Engineer: The target is RNA 2',3'-cyclic phosphodiesterase from Angelakisella massiliensis.

Target sequence: MSRLFAAILPDDPFRDALETLAGGAVTLAGGGKVTPRENFHLTLAFLGETSRQEAALEGLMAVEIPAFSLELGQGGFFPGHRGNTLWQGVKPCPSLAALQRQLWSELTRRGFSLEDRPFLPHFTLARGSGGKYFSSPPPSALPSLKVSSVWLMESIFTGSGVRYRPMGQRQLNHNLHQQ

Starting minibinder: NNLTEIIITLFKMFFDIDEEEELTEEDVKEGAEYLIEKFKKEYEESDDEDEKEYYKEMVEYFEKLLKLLE

This is the structural model for those sequences.
């Protein structure tokens, strides 16, 4: 049994931007534990505890969305007893929405029990913040993220926290005339 | 209350909150109210019809969740 999810992973320039945003977010909110650089990701689907990793990977491989670009949107928070979660949203993106819908459909066809709810794409910046408000940093020359792959990830819980292990990837096709 | 517990679980999934973390009905109400205000503001500020439709759907979804908690 493994805890699996499907995700978009940032590249190094995007990770730099997320680290800067996370540092600013915890400063503004008055505390919190910043997400480790290697843990930044955008969750597309949570599969839960399962032994069916090959079926999950087949679901990813069935995706037919071309590569696309993402831009960061406004940040926010969500309250909790052990402190707030601080997060950074993405601007609405038709290709991202289509990717999530197609992935949801392909995984559901393969028997995964996925919740039917709106997609709220985001990067978790920090947890355990004492502050109630997280203001978006002003837009600056923030990089866009070129989404070239969808990853199947495993969550591994250790004594020192959570680590994410890649289990496989679906590389997204580029423009069709470049086949 | 089973419905309240279902909605709390949904919010934990939305924000990748640890299943063992305590999240109360008041946390969910506050979070939903914040998101409604945020998406309403983004709706008003957007000039893109696809973005406006997305923000409208988010507002409607979270307003519906709040009604279920009444």
């Amino acid at each position: 049994m493994s805890r699996l999810f499907a995700a978009i992973l940032p590249d190094d320039p995007f990770r730099d931007a997320l680290e800067t945003l996370a540092g600013g977010a915890v400063t503004l909110a008055g505390g919190g534990k910043v997400t480790p650089r290697e843990n930044f990701h955008l969750t597309l689907a949570f599969l839960g505890e399962t032994s069916r990793q090959e079926a999950a990977l087949e679901g990813l491989m069935a995706v037919e969305i071309p590569a696309f670009s993402l831009e960061l949107g406004q940040g926010g928070f969500f309250p909790g007893h052990r402190g707030n979660t601080l997060w950074q949203g993405v601007k609405p993106c038709p290709s991202l929405a289509a990717l999530q819908r197609q992935l949801w459909s392909e995984l559901t066809r393969r028997g995964f029990s996925l919740e039917d709810r709106p997609f709220l794409p985001h990067f978790t910046l920090a947890r355990g913040s004492g502050g109630k408000y997280f203001s978006s940093p002003p837009p600056s020359a923030l990089p866009s993220l070129k989404v070239s792959s969808v990853w199947l990830m495993e969550s591994i819980f250790t004594g020192s926290g959570v680590r994410y292990r890649p289990m496989g990837q679906r590389q997204l096709n580029h423009n069709l005339h470049q086949q | 209350n089973n419905l309240t517990e279902i909605i709390i679980t949904l919010f934990k999934m939305f924000f990748d909150i640890d299943e063992e973390e305590e999240l109360t009905e008041e946390d969910v109400k506050e979070g939903a109210e914040y998101l409604i205000e945020k998406f309403k503001k983004e709706y008003e500020e957007s000039d893109d019809e696809d973005e406006k439709e997305y923000y409208k759907e988010m507002v409607e979804y979270f307003e519906k969740l709040l009604k279920l908690l009444e």

Analyst: All structures and binding effects here are computed predictions, not measurements.

Engineer: What does the first trial, V28T+Y54T, do?

Analyst: It is predicted to impair binding severely. Binder V28 only grazes target F78, while Y54, in helix 3, rests against target P92 and hydrogen-bonds to the F119 backbone. Threonine is probably too short for that double role, but the variant cannot be placed reliably.

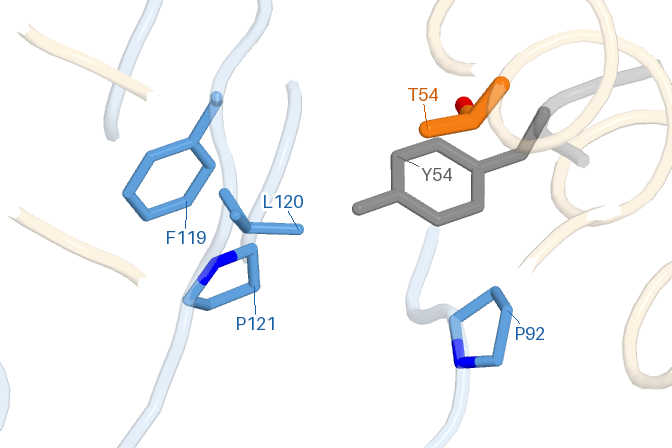
Y54T laid onto the earlier design's pose near target P92 and F119, with the old side chain gray, the new orange and target residues blue. These views use one predicted model apiece and draw its polar contacts as dashes; some don't hold up in repeat predictions, and the text doesn't count them.

Engineer: And E19D+F39Y?

Analyst: It is far inferior by the score. The shorter loop residue D19 keeps the salt bridge to target R3. In helix 2, Y39 largely loses phenylalanine's contact with target L120, which trades binder F15 for M58 and F62. The added hydroxyl may suit that nonpolar patch poorly.

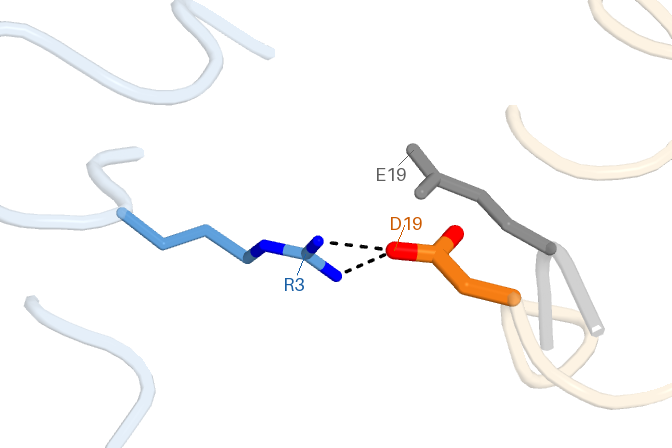
E19D with target R3.

Engineer: What about L10Y+K38L?

Analyst: That is expected to be a weaker binder. Y10, in helix 1, keeps leucine's contacts with target E115 and R117, though binder F14 loses R117. L38, in helix 2, stays against target W87 and adds Q74. The contacts don't clearly explain the decline.

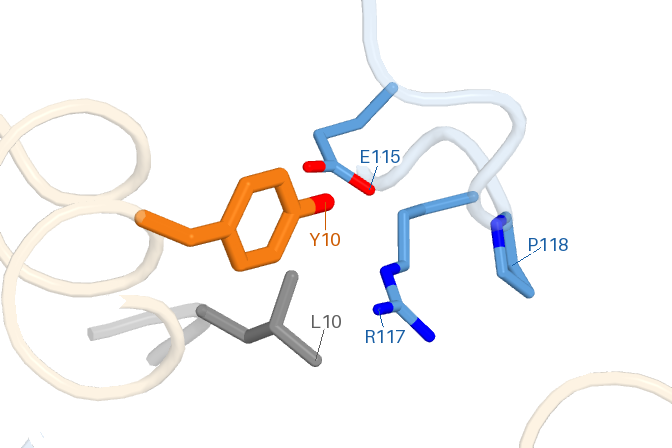
L10Y with target E115, R117 and P118.

Engineer: How does M13K+F15L fare?

Analyst: It is predicted to be very damaging, and no dependable complex emerges. Both sit in helix 1, where M13 lies against target E115 and R117, and F15 spans target F78, W87 and L120. Leucine may fill that hydrophobic site less well than a ring.

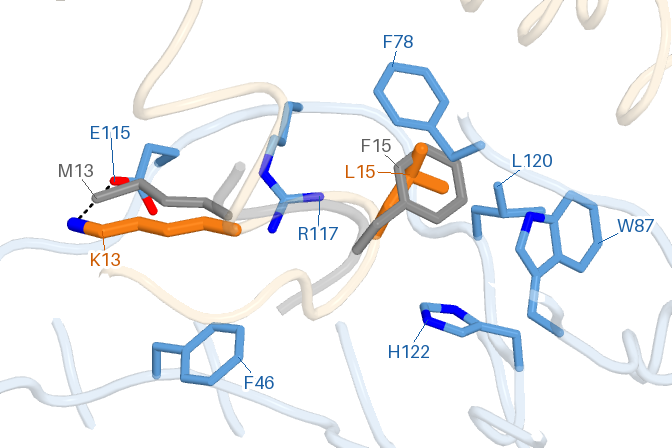
M13K+F15L with target F78, W87, E115, R117 and L120.

Engineer: And L23F+Y61W?

Analyst: A much weaker binder is expected. Loop residue L23 meets target F78, and Y61, in helix 3, meets target P118. Either larger replacement could crowd its site, but the new contacts are too uncertain to tell.

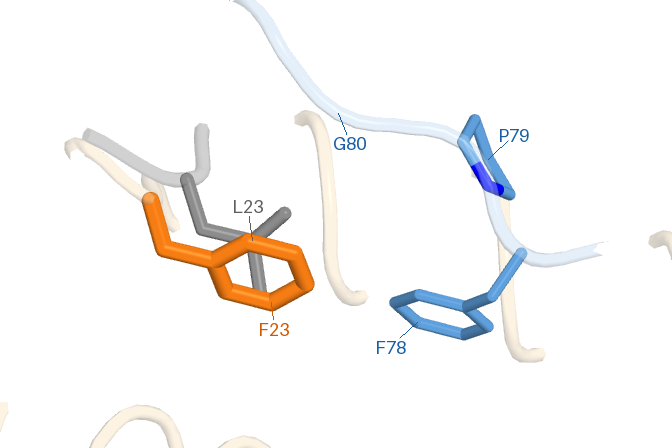
L23F with target F78, P79 and G80.

Engineer: What happens with E30Q+E42L?

Analyst: Predicted binding falls sharply. In helix 2, neutral Q30 gives up the salt bridge to target K132 and most contact with P79, while L42 still meets target Q74. The lost charge pair may matter, though neither mutation is isolated.

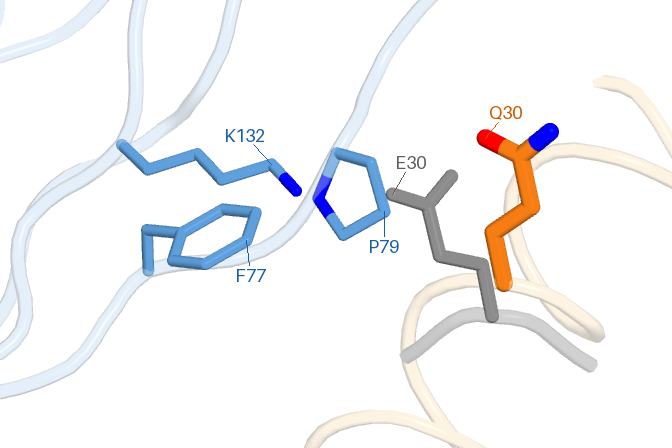
E30Q with target F77, P79 and K132.

Engineer: What about M13K+D16S?

Analyst: It is predicted to improve binding and becomes the best design so far. K13 gives up methionine's contact with target R117 but forms a salt bridge with E115. Loop residue S16 keeps the backbone hydrogen bond to target R127, and binder M58 gains target L120. The charge pair plausibly helps, although serine may contribute. This also points to F15L as the likelier problem in M13K+F15L.

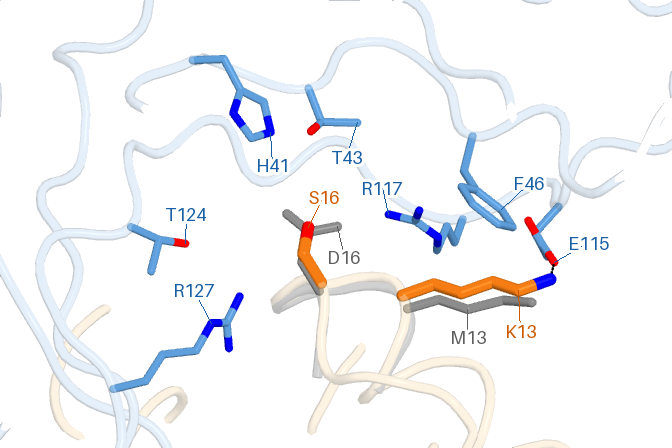
M13K+D16S with target E115, R117, T124 and R127.

Engineer: With those two carried forward, what does E42L+M58I do?

Analyst: It is predicted to impair binding greatly. L42 keeps little of glutamate's contact with target Q74, and binder L35 loses target W87. I58, in helix 3, still meets target P118 and L120, but its branched shape may fit less well than flexible methionine.

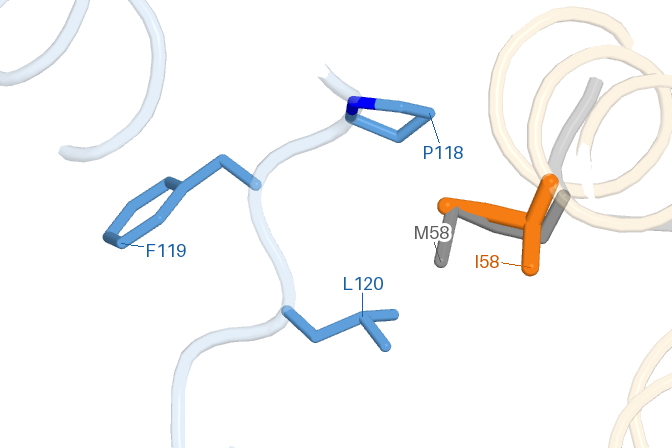
M58I with target P118, F119 and L120.

Engineer: And I17V+Y61F?

Analyst: By the score, it is far inferior. Loop residue V17 still touches target F78, and F61 still touches target P118. Binder F15 loses its backbone hydrogen bond to target R127, while polar contacts appear elsewhere. These shifts don't readily explain so large a drop.

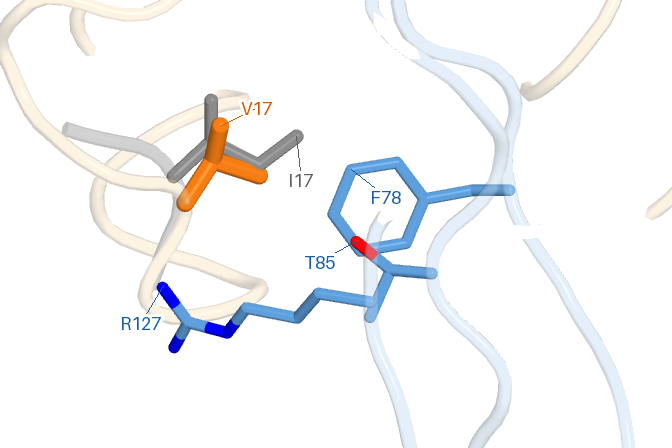
I17V with target F78, T85 and R127.

Engineer: How about F11L+E42K?

Analyst: That is expected to be a far weaker binder, and its placement is unresolved. In helix 1, F11L removes a ring that lies against target F78. E42K reverses the charge beside target Q74. Either could be responsible.

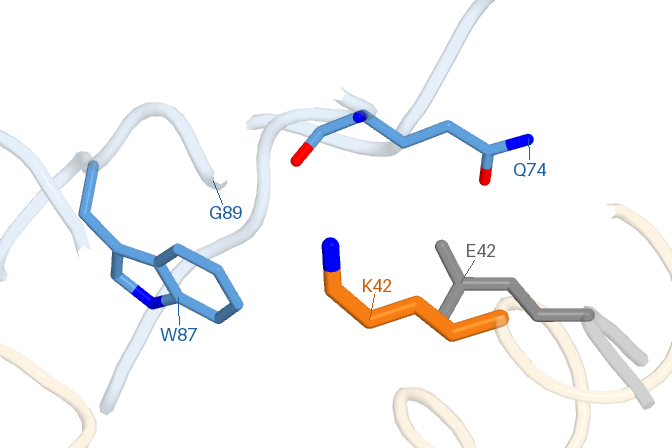
E42K laid onto the earlier design's pose near target Q74 and W87.

Engineer: What does F15W+E42Q give?

Analyst: A large predicted loss of binding, with no trustworthy structure. E42Q removes the charge beside target Q74. Binder F15 nestles among target F78, W87, L120 and H122, where tryptophan may be too bulky. Together with F15L, this suggests a site sized for phenylalanine.

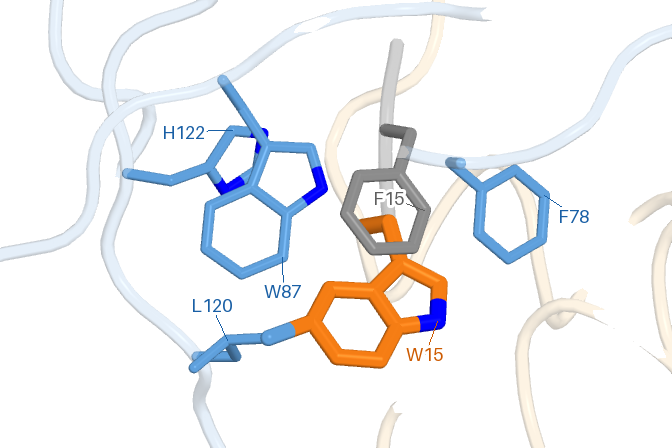
F15W with target F78, W87, L120 and H122.

Engineer: And K38L+Y54T?

Analyst: It is predicted to be highly damaging. L38 again touches target Q74 as well as W87. T54 loses the hydrogen bond to the target's F119 backbone and only brushes P92, while binder F15 loses target H122. Both trials containing Y54T fall steeply, suggesting that tyrosine's reach matters.

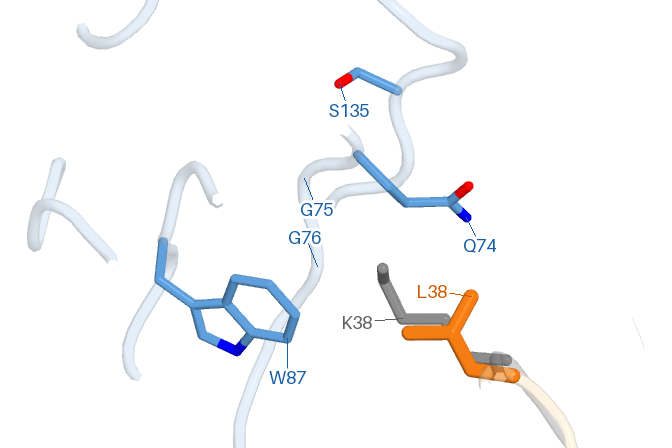
K38L with target Q74, G76 and W87.

Engineer: What about E30S+K38W?

Analyst: Expected binding is much weaker, and the binder has no convincing position. Serine shortens the side chain that meets target P79. Tryptophan replaces a slender lysine lying against target W87 and may not fit there.

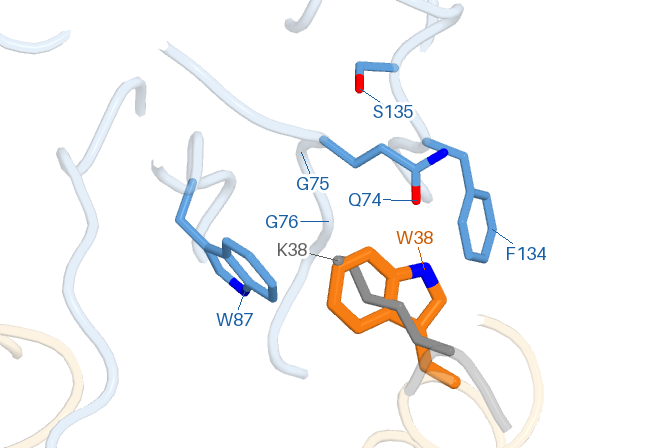
K38W with target Q74, W87 and F134.

Engineer: How does F39L+E45Q do?

Analyst: It is far inferior by the score, with no reliable model of the complex. In helix 2, F39 contacts target L120, whereas E45 only skims target Q74. Since the F39Y variant also suffers, the plain phenyl ring may matter, perhaps by supporting the binder's fold too.

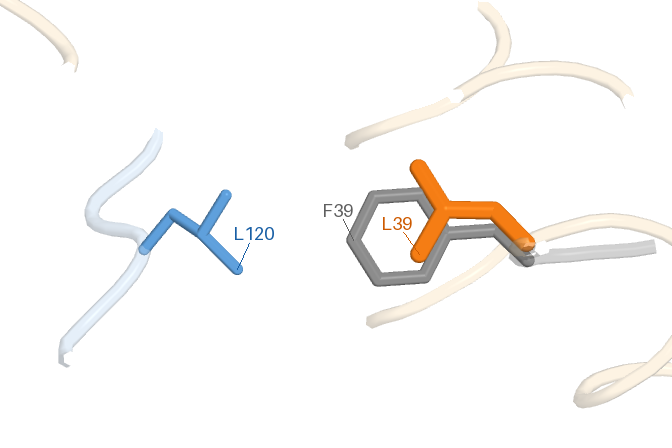
F39L with target L120.

Engineer: And F11R+M58F?

Analyst: The pair is predicted to impair binding heavily, and the arrangement is uncertain. Arginine puts a charge where binder F11 meets nonpolar target F78. Phenylalanine puts a rigid ring where binder M58 meets target P118 and L120. Either could disrupt the fit.

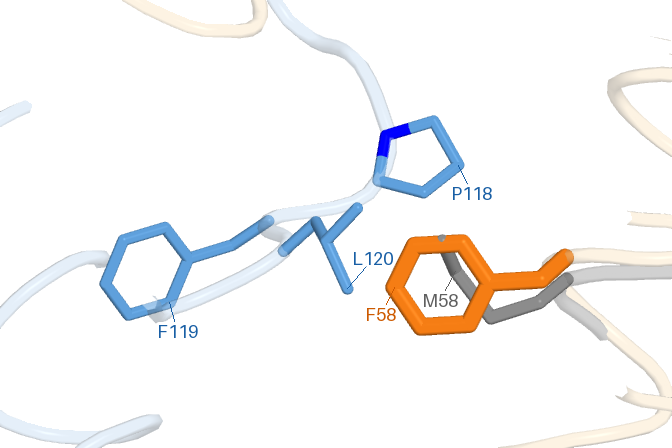
M58F with target P118, F119 and L120.

Engineer: What does D27N+D50F do?

Analyst: It is predicted to be advantageous, so both mutations are kept. In helix 2, N27 retains the contact with target G80, adds P79 and hydrogen-bonds to the H81 backbone. Unlike aspartate, its amide can donate a hydrogen bond. In helix 3, D50 has no lasting target contact, whereas F50 covers target P92, C93 and P94. Either gain, or both, could explain the improvement.

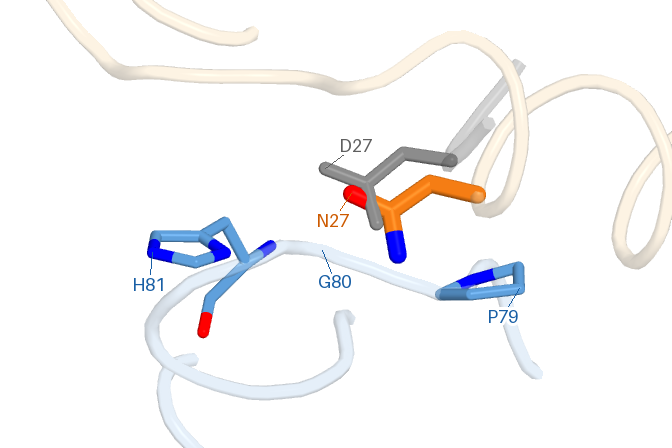
D27N with target P79, G80 and H81.

Engineer: Which design is best overall?

Analyst: The one carrying M13K+D16S+D27N+D50F. It is far superior to the start by the score, and its interface is confidently predicted.

Final sequence: NNLTEIIITLFKKFFSIDEEEELTEENVKEGAEYLIEKFKKEYEESDDEFEKEYYKEMVEYFEKLLKLLE

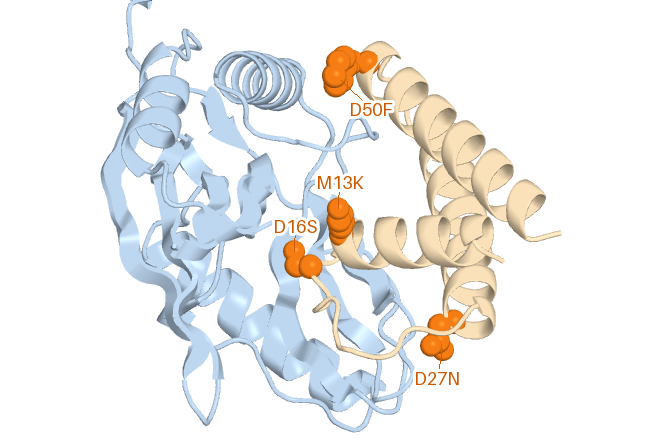
The final complex, with the target pale blue, the binder pale orange and side chains that differ from the start as orange spheres.

Engineer: What does this target want from a binder?

Analyst: The predictions favor a closely fitted hydrophobic center. Binder F11, F15, L23 and L35 cover target F78 and W87, while binder F14, M58, Y61 and F62 cover target P118 and L120. Binder Y54 supplies a long aromatic donor for the target's F119 backbone, and F50 extends a ring over target P92 to P94.

Around that center, they favor matched polar groups: binder K13 against target E115, binder E30 near target K132, and the N27 amide at the target's H81 backbone. Small S16 is enough to keep the backbone bond to target R127.

They disfavor resizing F15, shortening Y54, and replacing F11, K38, F39, E42 or M58 in the ways tried. Because every trial pairs two mutations, these preferences for individual positions remain inferences.